User: The target is a cysteine-rich CPCC domain-containing protein: MKHTCPCCGYKTLDEKPPGTYEICGICFWEDDEVQYRNPDYEGGANAVSLRQARGNFMKMGACDKDSLPFARKPNNEDRRDLKWKVLQERHPVDKQTRKE
The starting nanobody is: QLQLVESGGGLVQAGGSLRLSCTASGRSSLMGWFRQGPGKEREFVALITWGNGLTYYADSVKGRFTISRDNAKNTLYLQMNSLKSEDTAVYYCAALTGSLISNPEYAYWGKGTRVTVSS

A model of the two together, with the target as the first chain:
């Protein structure tokens, strides 16, 4: 049974996050417990934060630029978590709510 | 304070094989082999991830080299087959923590083991 990568939402991990120290074969994100629990924390196992990595994946297909040579494109055999709506790049609604 | 000790280098004839070992004092999420040939920059050879064991190879060694690890012994291996004179280099074991392979300040390096391939 594969578990959901916190960065790209594909089920690529052999163990359940957080803190597995596994690296996702699609986006190359390393499952760091601190960055999982604090999505804006930079400079853990990954130089970029989880929130930044999620945005980077949407733009370039990897958790950051340096990971591009090791990332791969998802294919028809890859399964994405059906409930993948977790932390993404800043949503205009979320930003408006916080301004209050 | 992660310490890495390479072994298994030596002189080998072209077409031959050699197996390098790297014993680590601890774990790293990403380990691999790099090499530096005479007058050249250090270059990527192979990587392996902890746990799920994903492997990555430089194009110049694909199909000839195999990276593997023994988790119980904290030991990384590089099986080198069909060696060419171009493979002559000092081979370094590396452990990457907290960042990616393009940031050497986040890597721990061994002292290297010399491989010489005679034609």
């Amino acid at each position: 049974m594969k578990h959901t990568c916190p960065c790209c939402g594909y089920k690529t991990l052999d163990e359940k996050p957080p803190g597995t120290y596994e690296i996702c074969g699609i986006c190359f994100w390393e499952d760091d417990e601190v960055q999982y629990r604090n999505p804006d924390y930079e400079g853990g196992a990954n130089a970029v934060s989880l929130r930044q990595a999620r945005g980077n994946f949407m733009k370039m297909g990897a958790c950051d630029k340096d990971s591009l040579p090791f990332a791969r494109k998802p294919n028809n055999e890859d399964r994405r978590d059906l409930k993948w709506k977790v932390l993404q790049e800043r949503h205009p609604v979320d930003k408006q709510t916080r301004k209050e | 304070q992660l310490q890495l000790v390479e072994s298994g280098g030596g002189l080998v004839q072209a077409g031959g094989s050699l197996r390098l070992s790297c014993t680590a004092s601890g774990r790293s999420s990403l380990m691999g082999w790099f090499r530096q040939g005479p007058g050249k920059e250090r270059e990527f050879v192979a990587l392996i991830t902890w746990g799920n064991g994903l492997t990555y190879y430089a194009d110049s060694v694909k199909g000839r080299f195999t990276i593997s690890r023994d988790n119980a012994k904290n030991t990384l291996y590089l099986q080198m087959n069909s060696l060419k004179s171009e493979d002559t280099a000092v081979y370094y074991c590396a452990a990457l923590t907290g960042s990616l392979i393009s940031n050497p300040e986040y890597a721990y390096w061994g002292k290297g083991t010399r491989v010489t391939v005679s034609s």
Where do they meet?

Reply: Largely at a hydrophobic patch. Nanobody L30 and T49 cover target I23, L30 and Y56 meet target F28, and F44, L47, Y56 and I101 surround target F70. Nanobody S29, N52 and S102 hydrogen bond to the target's E30, I23 backbone and D66, respectively. Numbering is sequential along each chain. All structures and outcomes here are computational estimates, and none has been measured.

User: With that nanobody as the reference, what does Y56Q do?

Reply: Y56Q is predicted to be strongly deleterious. Tyrosine lies against target F28 and F70, whereas the mutant cannot be placed reliably. Those rings probably need a large, nonpolar partner.

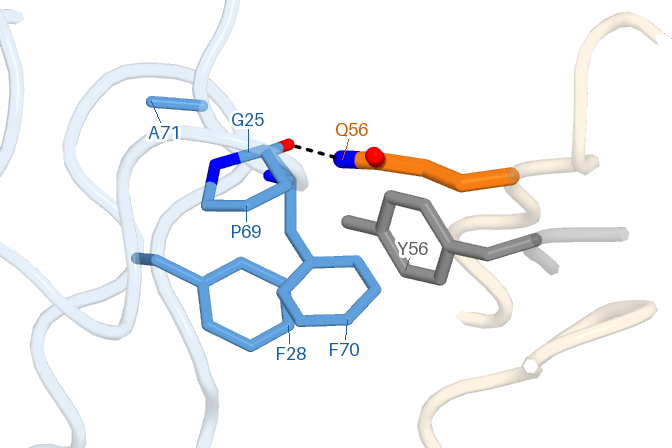
Y56Q near target F28 and F70, with the old side chain gray, the new one orange and target residues blue. Here and below, any dashes link polar atoms that lie close in one sampled model; the text follows the consensus of the predictions, so the two can differ.

User: What about G98P?

Reply: G98P is computed to be highly favorable and becomes the reference. Glycine only grazes target A45 and N46, while proline rests against target I23, F28 and E30. Its compact ring plausibly fills a gap and stiffens the nanobody loop.

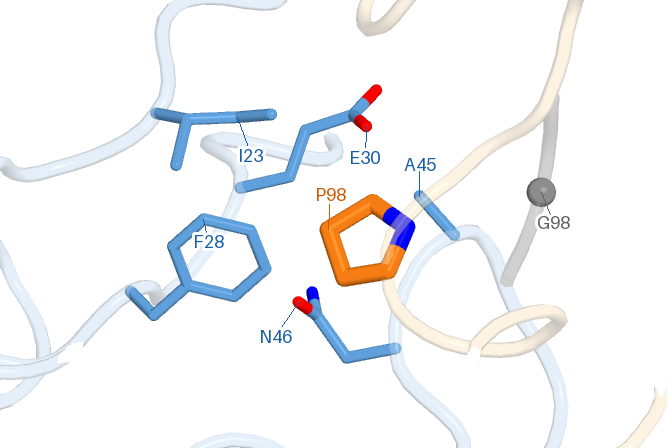
G98P near target I23, F28 and E30, with the old binder laid onto the new pose.

User: And I101L?

Reply: I101L is predicted to be neutral, so isoleucine stays. Leucine keeps the contact with target F70 and also reaches F28 and D66, without evident benefit.

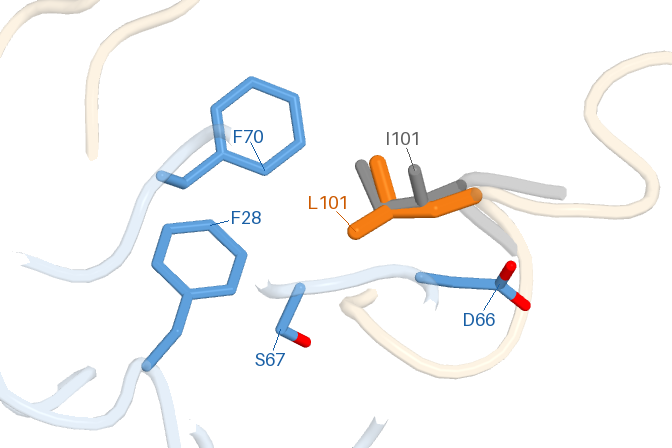
I101L beside target F28, D66 and F70.

User: How does P98Y fare?

Reply: P98Y is computed to be very unfavorable. Tyrosine leaves target I23, F28 and E30 for G44 and A45. Nanobody T97 also loses its contact with target A45, and S99 a hydrogen bond to that backbone, suggesting that the bulky ring disturbs its neighbors.

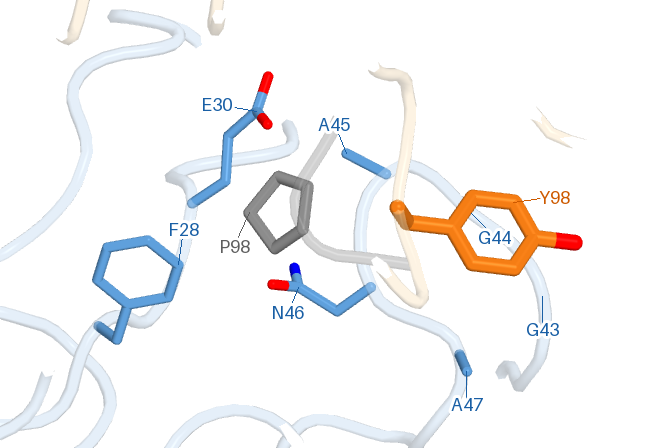
P98Y among target F28, E30, G44 and A45.

User: What happens with N52H?

Reply: N52H is predicted to be strongly deleterious. Asparagine hydrogen bonds to the backbone of target I23; histidine bonds instead to target K2, D14 and the T12 backbone. These links apparently cannot replace the one at the hydrophobic patch.

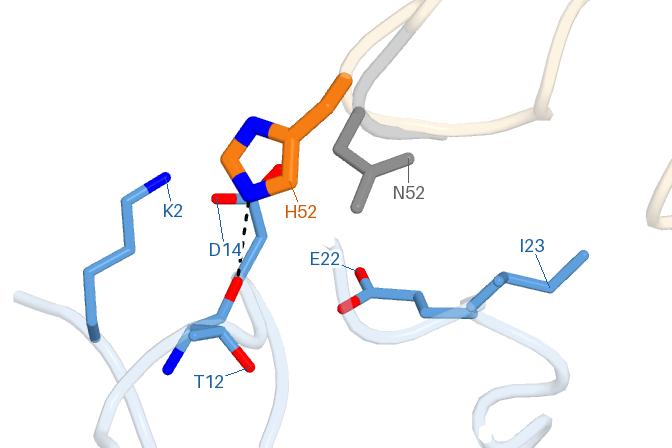
N52H with target K2, T12, D14 and I23.

User: Does S99K change anything?

Reply: S99K is predicted to be neutral and is not kept. Lysine trades serine's hydrogen bonds to the target backbone at G44 and A45 for one at G43. Both residues touch target N46 and A47 and bond backbone to backbone with A45, which may matter more.

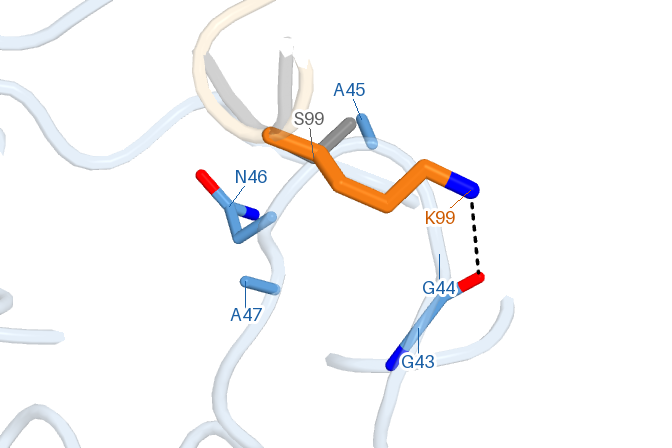
S99K along the target loop from G43 to A47.

User: What does S102D do?

Reply: S102D is computed to be unfavorable. Serine hydrogen bonds to target D66. Aspartate still touches that residue but loses the bond and brings two negative charges together, which probably repel.

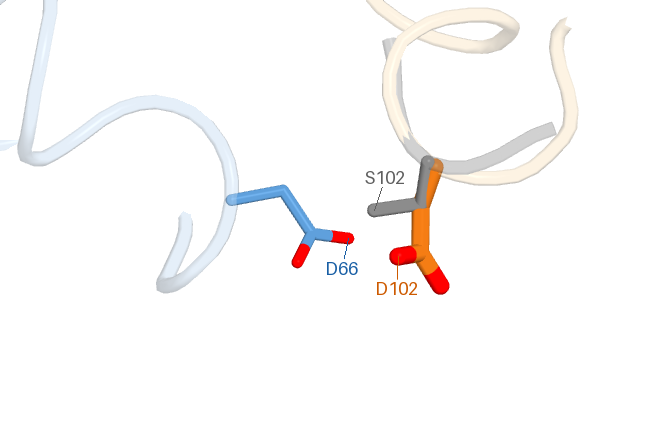
S102D beside target D66.

User: And S102G?

Reply: S102G is predicted to be beneficial, and this mutant is the new reference. Glycine gives up the hydrogen bond and hardly reaches target D66, while nanobody I101 now settles against that aspartate. Nanobody S99 also loses a hydrogen bond to the target A45 backbone. Removing the side chain may let the loop sit well enough to outweigh both losses.

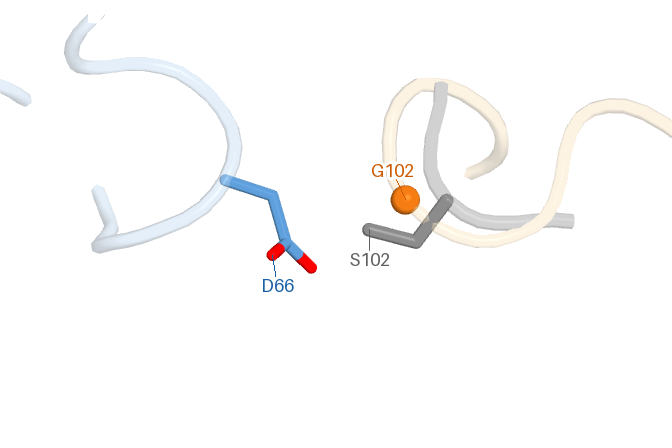
S102G beside target D66.

User: How does I101L do in this background?

Reply: Again I101L is predicted to be neutral, and the reference stands. Both side chains contact target D66 and F70, and leucine adds F28. Either branched hydrophobic residue seems to serve.

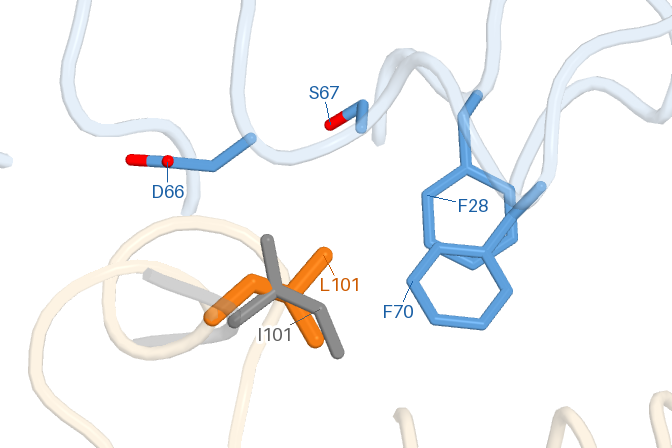
I101L near target F28, D66 and F70.

User: What about S99D?

Reply: S99D is computed to be highly unfavorable. Serine lies against target N46 and A47 and shares a backbone hydrogen bond with A45, but the mutant has no dependable pose to compare. Aspartate's charge may be poorly suited to the nearby backbone carbonyls, to which serine and lysine can donate hydrogen bonds.

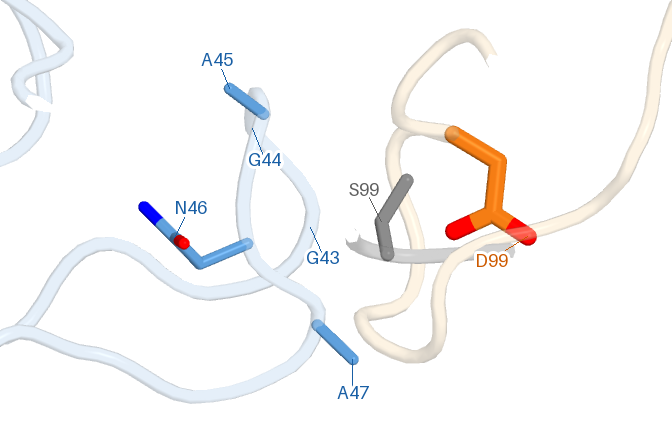
S99D near target A45, N46 and A47, with the mutant laid onto the earlier design's pose.

User: And S29D?

Reply: S29D is predicted to be severely deleterious. A hydrogen bond to target E30 gives way to contact between two acids, and nanobody T97 comes off target A45. Charge repulsion is the likely cause.

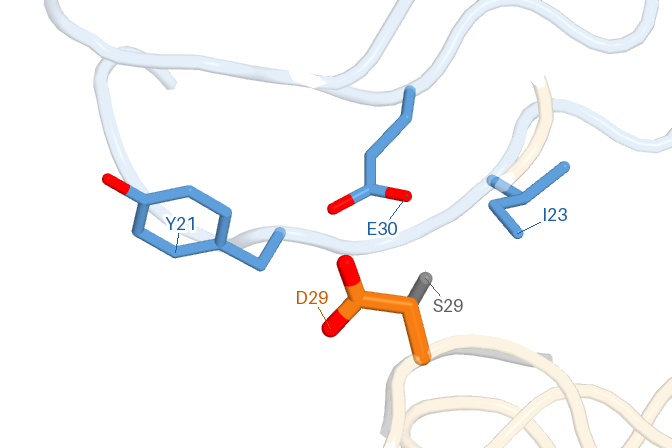
S29D with target Y21, I23 and E30.

User: What comes of I101P?

Reply: I101P is computed to be very unfavorable. Proline keeps target F70 and exchanges D66 for F28, while nanobody T97 loses target A45 and nanobody P98 loses target F28. Constraining the backbone here probably distorts the loop in a way leucine does not.

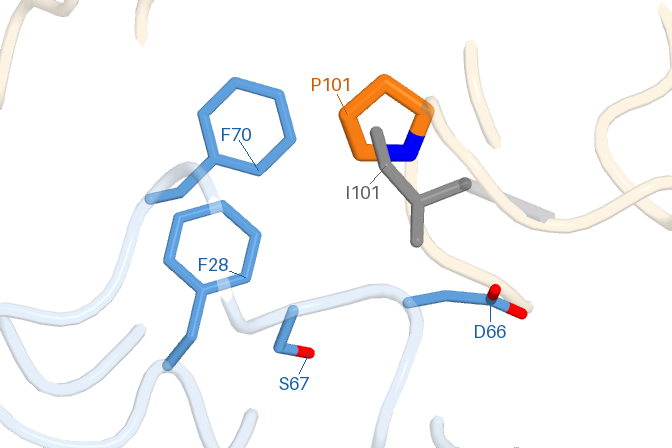
I101P beside target F28, D66 and F70.

User: How about P98N?

Reply: P98N is predicted to be deleterious. Of proline's packing partners, target I23, F28 and E30, asparagine rests against only F28, though it forms hydrogen bonds with target F28, E30, A45, N46 and S67, several through backbone atoms. Nanobody S29 gains packing against target E30, and T97 loses target A45. The new bonds may not repay the cost of burying a polar group and loosening the loop.

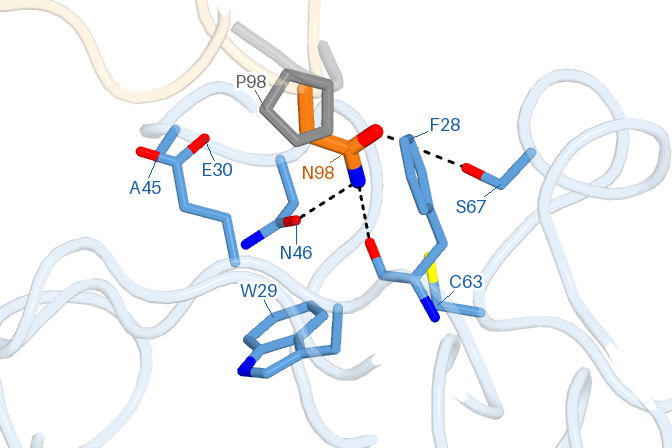
P98N among target F28, E30, A45, N46 and S67.

User: What does G102E do?

Reply: G102E is computed to be strongly unfavorable. Where glycine leaves room, glutamate presses a like charge against target D66, and nanobody I101 loses its contact there. Nanobody S99 regains a hydrogen bond to the target A45 backbone, but repulsion seems to dominate, as with aspartate at position 102.

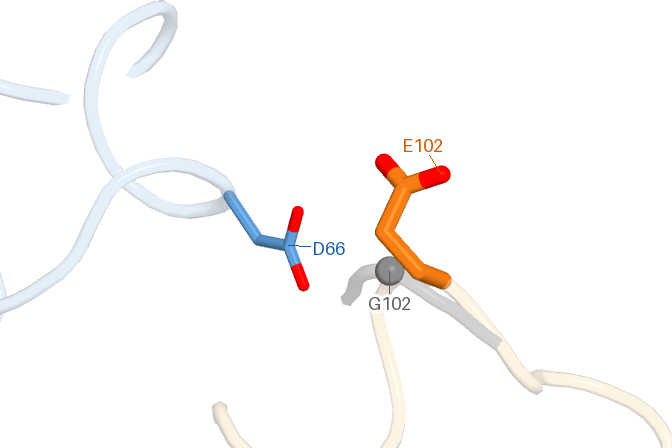
G102E beside target D66.

User: And G51A?

Reply: G51A is computed to be favorable and joins the reference. Glycine has no consistent target contact, whereas alanine touches target E22, as nanobody N52 now does too. The methyl group probably makes a snugger fit along this strand.

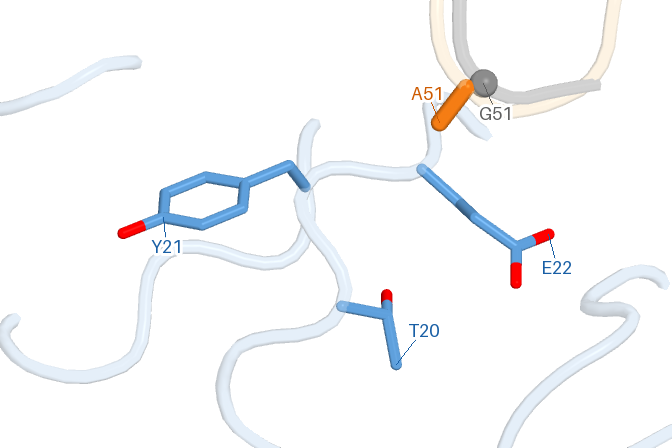
G51A beside target T20, Y21 and E22.

User: How does P98Y fare against this reference?

Reply: Here too P98Y is predicted to be strongly deleterious. Tyrosine contacts target A45 in place of I23, F28 and E30. Nanobody T97 loses target A45, and S99 loses both its backbone bond to A45 and its contact with target N46. Nanobody S99 and L100 newly reach target F28 and D66, respectively, suggesting a loop pushed out of position.

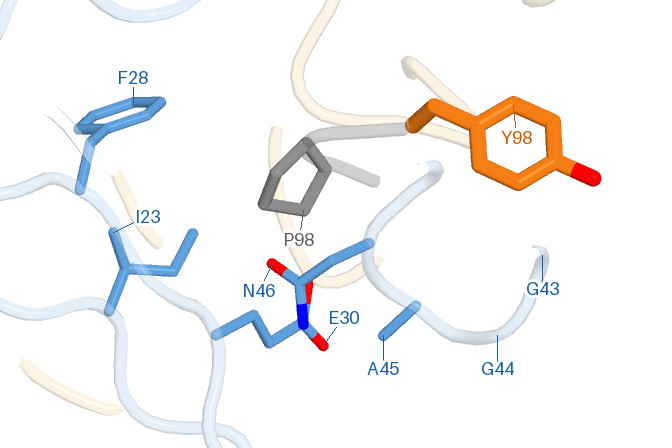
P98Y among target I23, F28, E30 and A45.

User: What about N52R?

Reply: N52R is computed to be highly unfavorable. Arginine still touches target E22, forms a salt bridge with D14 and bonds to the T12 backbone, but it approaches the positive K2 and abandons the I23 backbone. Elsewhere, nanobody I101 shifts from target D66 to F28, and nanobody S99 gains a bond to the target A45 backbone. Histidine also forfeits the I23 bond, making that loss a plausible common cause.

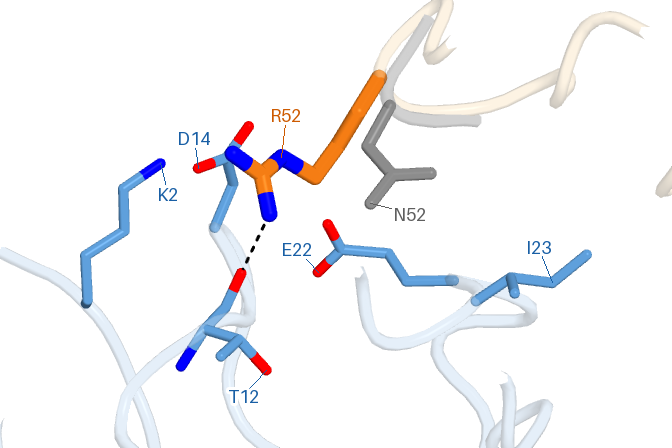
N52R with target K2, T12, D14, E22 and I23.

User: Which design ranks highest overall?

Reply: The nanobody carrying G51A, G98P and S102G, a combination predicted to be highly beneficial relative to the start, with a confidently modelled interface. Its sequence is: QLQLVESGGGLVQAGGSLRLSCTASGRSSLMGWFRQGPGKEREFVALITWANGLTYYADSVKGRFTISRDNAKNTLYLQMNSLKSEDTAVYYCAALTPSLIGNPEYAYWGKGTRVTVSS

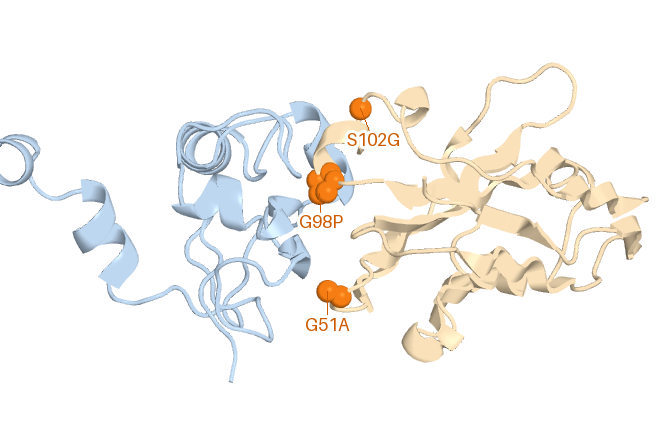
The whole final complex, with the target pale blue, the nanobody pale orange and side chains that differ from the start as orange spheres.

User: What does this target want from a binder?

Reply: The predictions favor hydrophobic cover for target I23, F28 and F70: on the nanobody, an aromatic Y56, a compact P98, and isoleucine or leucine at 101. Nanobody L30, F44, L47 and T49 share that surface, though no mutation tests them.

Around it, they favor small, neutral polar residues: N52 for the target I23 backbone, S29 for target E30, and S99 along the target loop at A45, where lysine is also tolerated. Alanine suits position 51 beside target E22, and glycine suits 102 beside target D66.

They disfavor acids at nanobody positions 29, 99 and 102, glutamine at 56, histidine or arginine at 52, tyrosine or asparagine at 98, and proline at 101. Extra hydrogen bonds or a salt bridge do not improve predicted binding here when they displace the central packing or the link to the target I23 backbone.